# Side-chain replacements in a minibinder against a Sphaerisporangium subtilisin inhibitor domain

## The starting design

The starting design is a 76-residue minibinder that rests three helices against a subtilisin inhibitor domain-containing protein from Sphaerisporangium.

Target: MTLASAAVASAPSIPRPLPGGPAAHAVAWRPQAKGISRVYLLTIARGESVSPFDRVALLQCGPAGGTHPHASDACRLLDKVHGDISELHASRDTACTKQYDPITISAVGVWDNHHHTVERTFGNPCELRATTGAVFDF

Starting binder: EEEEFSEEEEEEELSELSPSDREFVRAVMRLLRKRGGSPKILRRLLRALVKELKESGDWEGKEREIKKAFEEIKRQ

Computed backbone of the complex, before any changes:
Amino acid sequence: MTLASAAVASAPSIPRPLPGGPAAHAVAWRPQAKGISRVYLLTIARGESVSPFDRVALLQCGPAGGTHPHASDACRLLDKVHGDISELHASRDTACTKQYDPITISAVGVWDNHHHTVERTFGNPCELRATTGAVFDF
Amino acid sequence: EEEEFSEEEEEEELSELSPSDREFVRAVMRLLRKRGGSPKILRRLLRALVKELKESGDWEGKEREIKKAFEEIKRQ
Repeated sequence: MTLASAAVASAPSIPRPLPGGPAAHAVAWRPQAKGISRVYLLTIARGESVSPFDRVALLQCGPAGGTHPHASDACRLLDKVHGDISELHASRDTACTKQYDPITISAVGVWDNHHHTVERTFGNPCELRATTGAVFDF
Repeated sequence: EEEEFSEEEEEEELSELSPSDREFVRAVMRLLRKRGGSPKILRRLLRALVKELKESGDWEGKEREIKKAFEEIKRQ
């Protein structure tokens, strides 16, 4: 049982290291064919207002790119809701404190020829993370 | 220390981009200034966008749609 890290045994199914190398950043940012556009400007602001904001990222999907540090994961989450950030919701198993430490997000952009604008205040950063996952993780 | 991030500084960074890429970045920066972006954040984002656009090539078709969306929202 020295190798009771059965995690090592599940390691044979570990995919090859994700391509995070230099070439990936150039490819991930390249535009796709006309007629399909999936780009969001995302901001995070402490407090109950979108202004002033504290953090910003440009997210491109299909392919994943932009200035977003977790673009691939964010794009996968958005695919599940067809790009509609307002449809993201917390898992029923999520537990967050009830401390009020407001954080407000905004998203402005396009997803497959639909324009989206979302502004939302969460009660605290845990609730933001639980609801939006990688999308606002920057 | 309060450091202004002027449109003149922005335009200098954009000079190396195609006309369509410049329009896209201007729309993004204009929106973020209205949202109260600090000079430090705006400067950092501008440089990252310019670097990506220069390395990835021209965004003509994509930029037009994105710019249009930003201008429509800005008018509200």

All structures and binding effects described here are computational predictions, with no experimental measurement behind them.

Binder F24, V28, L31 and L32 in helix 2, with L45 and L49 in helix 3, cover a hydrophobic strand surface formed by target L41, V56, L58 and V108. Binder R35 forms a salt bridge with target E119 and hydrogen bonds with target S51, F53 and S106. Helix 4 lies across target V39, Q60, V108 and H115.

Each mutant is compared with the template, the best design up to that point. Replacements are always in the binder, and target residues are marked as such.

## W59L and K62S

With W59L and K62S in helix 4, predicted affinity is higher. W59 lay against target Q60 and K62 hydrogen-bonded to it, whereas L59 only grazes it and S62 sits against target S37. These lighter contacts do not explain the gain. The mutant becomes the template.

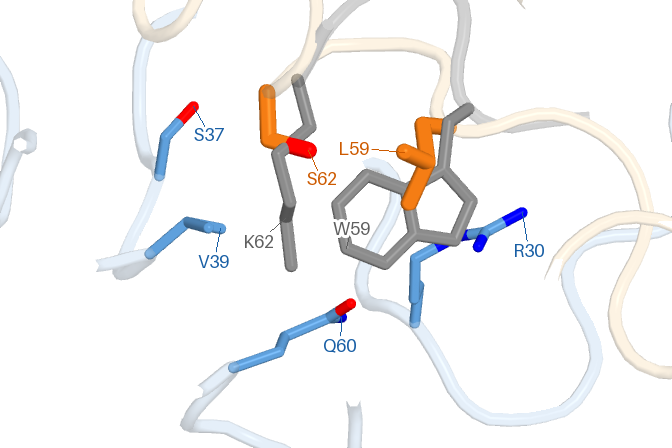
W59L and K62S near target S37 and Q60, with the old binder overlaid on the new pose, old side chains gray, new ones orange and target residues blue. These views use one predicted model apiece and draw its polar contacts as dashes; the description keeps to bonds found in a majority of the models.

## I41W, G57S, S62N and E65M

Together, I41W, G57S, S62N and E65M are predicted to be very harmful. In the template, I41 touches target F53 and D54, S62 target S37, and E65 target V110, while G57 has no stable partner. The mutant cannot be placed reliably. Tryptophan may crowd position 41, but its effect is not isolated.

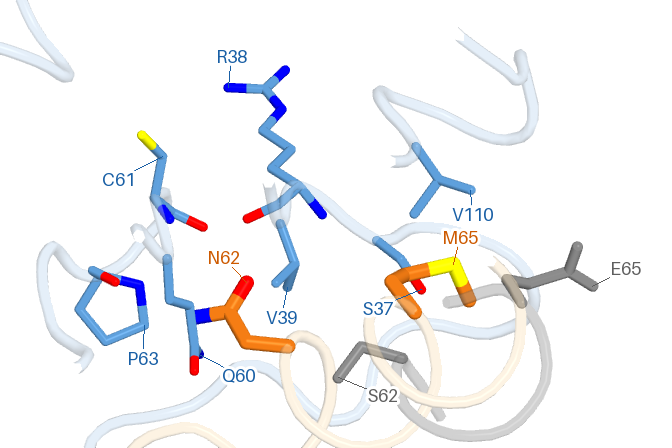
E65M and S62N overlaid on the template pose, near target S37, V39 and V110.

## L45F

L45F, in helix 3, is predicted to be helpful. Leucine reached only target V56; phenylalanine also spans target A57, L58 and T67. The binder shifts, bringing E52 against target T67 and letting S62 hydrogen-bond to target S37. The broad ring probably covers hydrophobic surface that leucine left open. F45 is carried forward.

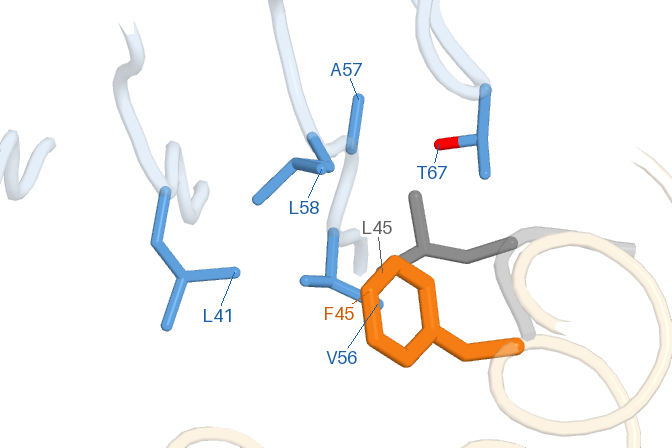
L45F beside target V56, A57, L58 and T67.

## E60N and S62D

Predicted affinity is essentially unchanged by E60N and S62D. E60 had no lasting contact, while N60 hydrogen-bonds to the backbone of target G62 and touches target P63. D62 meets target G35 and keeps a hydrogen bond to target S37, now involving backbone. The added contacts bring no clear benefit, and the template stays.

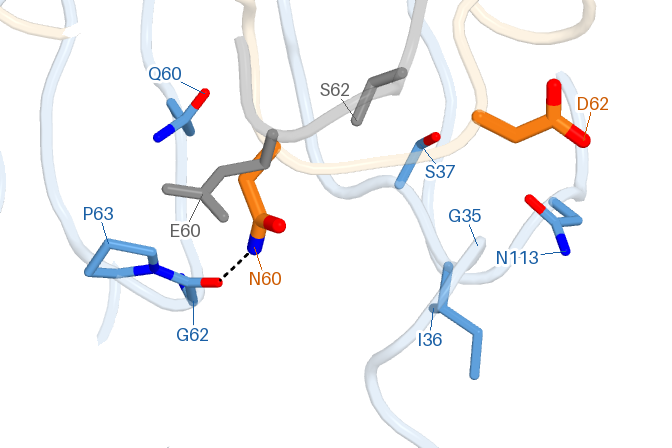
E60N and S62D near target G35, S37, G62 and P63.

## L49K and E72A

The L49K, E72A mutant has lower predicted affinity. K49 keeps the leucine's contacts with target L58 and T67 and adds a hydrogen bond to target Q60, while A72 loses a faint contact with target H115. As the binder moves, F45 leaves target A57 and S62 loses its hydrogen bond. A charge beside hydrophobic target L58 may be the cost, although the replacements are not separated.

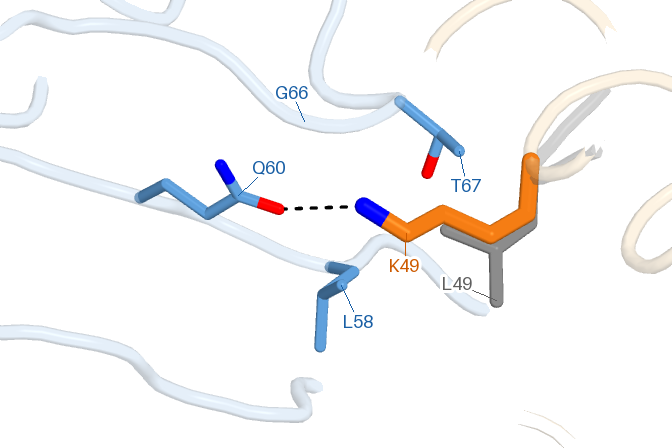
L49K beside target L58, Q60 and T67.

## E52F, G61S, R64E and I66A

Combining E52F, G61S, R64E and I66A gives higher predicted affinity. E52 touched target G66 and T67; F52 lies over target Q60, G65 and G66, where the glycines expose backbone that could suit a flat ring. A66 gives up the isoleucine's contacts with target V39 and V110, and neither S61 nor E64 engages the target.

The pose changes, with helix 4 releasing target S37 and H115. In helix 2, F24 and V28 gain target W29, and D21 forms a salt bridge with target K34. No single replacement can be credited, and all four enter the template.

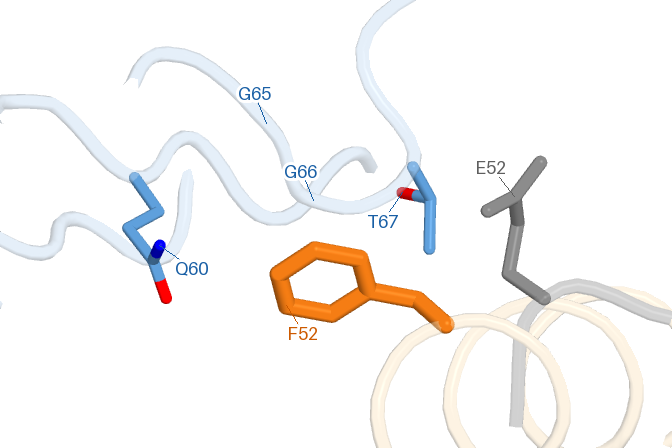
E52F beside target Q60, G65, G66 and T67.

## L32F and F52I

Predicted affinity is far lower with L32F and F52I. Template L32 nestles among target L41, F53 and V56, and F52 covers the target's glycine loop. The mutant has no dependable pose. Crowding at 32, loss of the ring at 52, or both could be responsible.

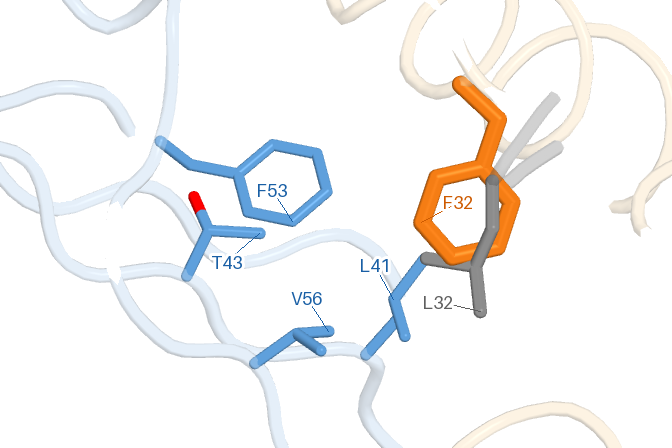
L32F among target L41, F53 and V56.

## D21E, K34R, R35S and L49I

The set D21E, K34R, R35S and L49I is predicted to be strongly harmful. S35 still touches target F53 but loses the arginine's hydrogen bonds and its salt bridge with target E119. E21 meets target I36 instead of pairing with target K34, R34 drops the lysine's faint contacts, and I49 stays on target L58. F24 and V28 also leave target W29. Loss of the R35 network is a plausible, though unisolated, cause.

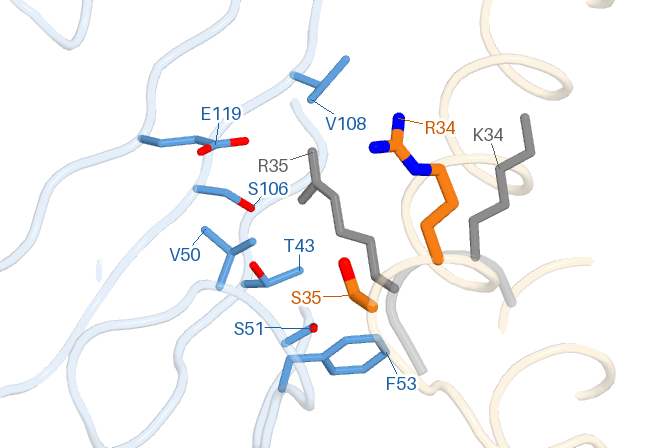
R35S and K34R near target S51, F53, S106 and E119.

## L32R, R35M, G36M and G37A

The mutant carrying L32R, R35M, G36M and G37A shows much lower predicted affinity. Its placement is uncertain, so only the old contacts offer clues. Arginine brings charge to the hydrophobic site of L32, and methionine cannot replace the R35 salt bridge. G36 and G37, which skim target F53, may also provide flexibility that the binder's loop needs.

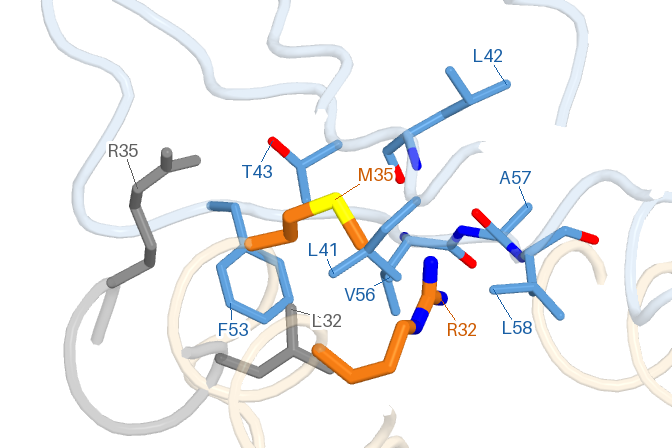
R35M and L32R overlaid on the template pose, near target L41, F53 and V56.

## L32V and F45N

Pairing L32V with F45N is predicted to be very harmful. Both original residues contact target L41 and V56, and no trustworthy pose emerges without them. A shorter side chain at 32 and a polar one at 45 probably leave this greasy patch poorly covered.

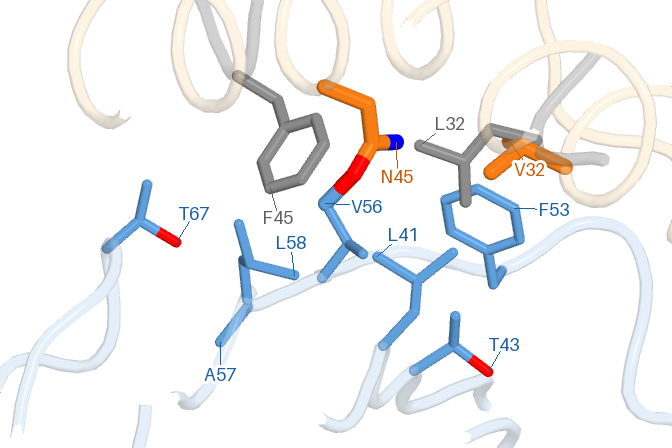
F45N and L32V near target L41, F53, V56 and L58.

## F45V

F45V alone makes predicted affinity far lower. In this template, phenylalanine spans target L41, V56, A57, L58 and T67, whereas valine just brushes target V56. The binder shifts, separating I41 from target D54 and A48 from target T67. Together with L45F, this suggests that position 45 needs reach as well as hydrophobicity.

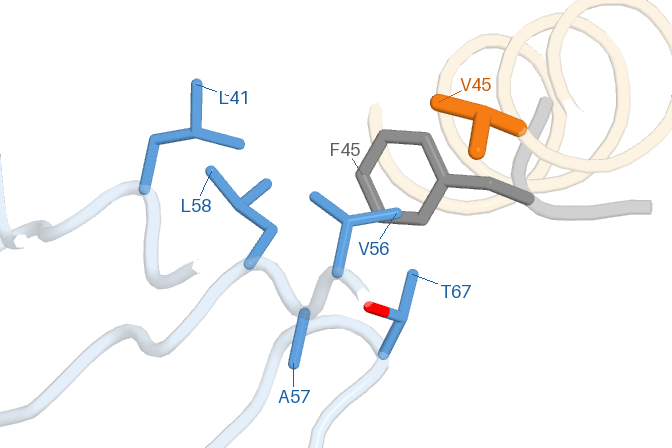
F45V beside target L41, V56, A57, L58 and T67.

## F5L and V28T

F5L and V28T are predicted to be harmless. Position 5 has no stable target contact with either residue. T28 keeps target L41 but loses target W29, and L31 slips off target V108. Threonine resembles valine in shape, which may explain the tolerance. The template is retained.

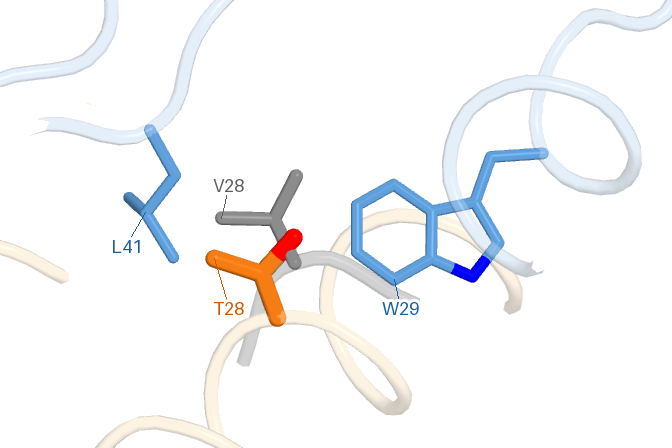
V28T beside target W29 and L41.

## R33K and K67V

R33K and K67V leave predicted affinity about level. Neither position engages the target before or after. A shift restores helix 4 contacts with target S37, Q60 and V110, while the D21 salt bridge and the F24 and V28 contacts with target W29 disappear. These peripheral contacts appear interchangeable, and neither replacement is kept.

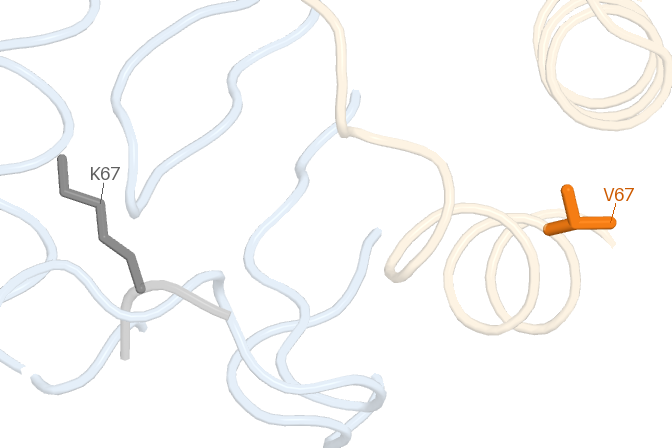
K67V with the old binder overlaid on the new pose and no target residue close enough to draw.

## K34H and G37Q

With K34H and G37Q, predicted affinity is much lower. Binder K34 only grazed target H25 and S51, and G37 target F53, so lost contacts hardly explain why the mutant finds no reliable pose. Replacing glycine may strain the turn between helices 2 and 3.

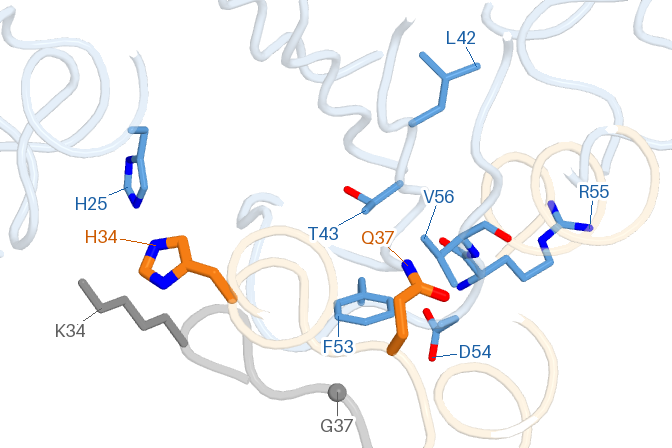
K34H and G37Q overlaid on the template pose, near target H25, F53 and D54.

## R35E and F45L

The combination of R35E and F45L is predicted to be severely harmful. No credible pose is obtained. Glutamate would put a negative charge where arginine paired with target E119, and leucine restores the smaller side chain that earlier reached only target V56. Both may contribute.

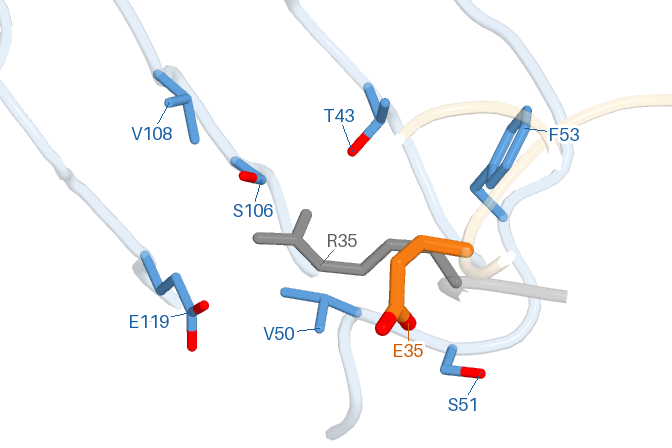
R35E overlaid on the template pose, near target S51, F53, S106 and E119.

## L32Y and R35Q

For L32Y with R35Q, predicted affinity is far lower. The mutant's position on the target is unresolved. Tyrosine may be too large for the site among target L41, F53 and V56, and neutral glutamine cannot form the salt bridge with target E119.

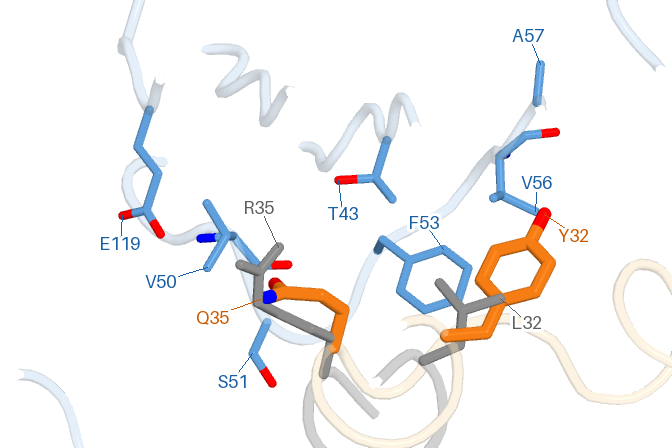
R35Q and L32Y overlaid on the template pose, near target F53, V56 and E119.

## E16G

E16G is predicted to be neutral. This loop position has no steady target partner as either residue. The pose adjusts, with F24 and L53 gaining target R30 and L31 losing target V108. The template stands.

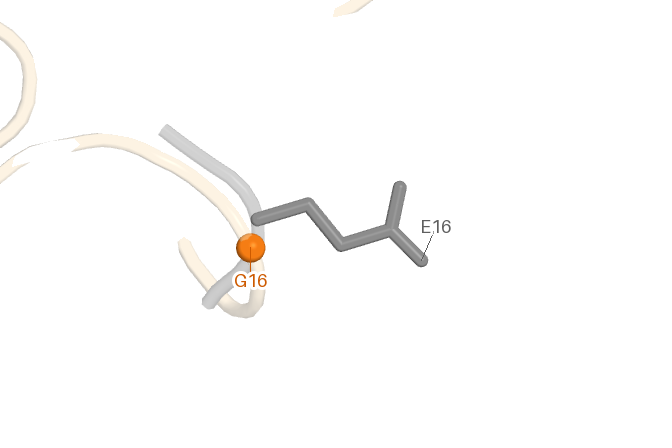
E16G, with no target residue close enough to draw.

## The best design

The best design carries L45F, E52F, W59L, G61S, K62S, R64E and I66A. Its interface is confidently modelled, and its predicted affinity is far higher than that of the starting design.

Final binder: EEEEFSEEEEEEELSELSPSDREFVRAVMRLLRKRGGSPKILRRFLRALVKFLKESGDLESSEEEAKKAFEEIKRQ

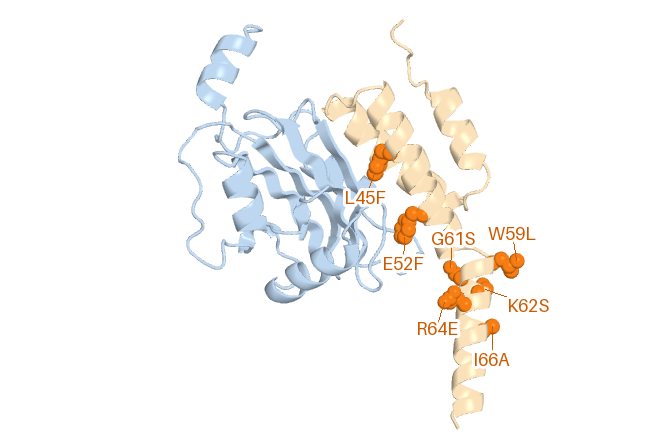
The final complex, with the target pale blue, the binder pale orange and side chains that differ from the start as orange spheres.

## What the predictions favor

The predictions favor an interface carried by helices 2 and 3, with hydrophobic side chains over target L41, F53, V56 and L58. The clearest preference is a large aromatic residue at binder position 45, where phenylalanine outperforms leucine and valine. F24, V28, L31 and I41 extend the hydrophobic cover, and position 28 tolerates threonine.

Evidence from combined replacements supports leucine at 32, arginine at 35 facing target E119, a nonpolar residue at 49 and phenylalanine at 52 over target G65 and G66. The turn after helix 2 appears best left with its glycines.

The changes to avoid are a small side chain at 45 and, less certainly, altered size or charge at 32, loss of arginine at 35 and added bulk at 37 or 41. Helix 4 contacts and the D21 salt bridge appear dispensable, and extra peripheral hydrogen bonds do not by themselves raise predicted affinity.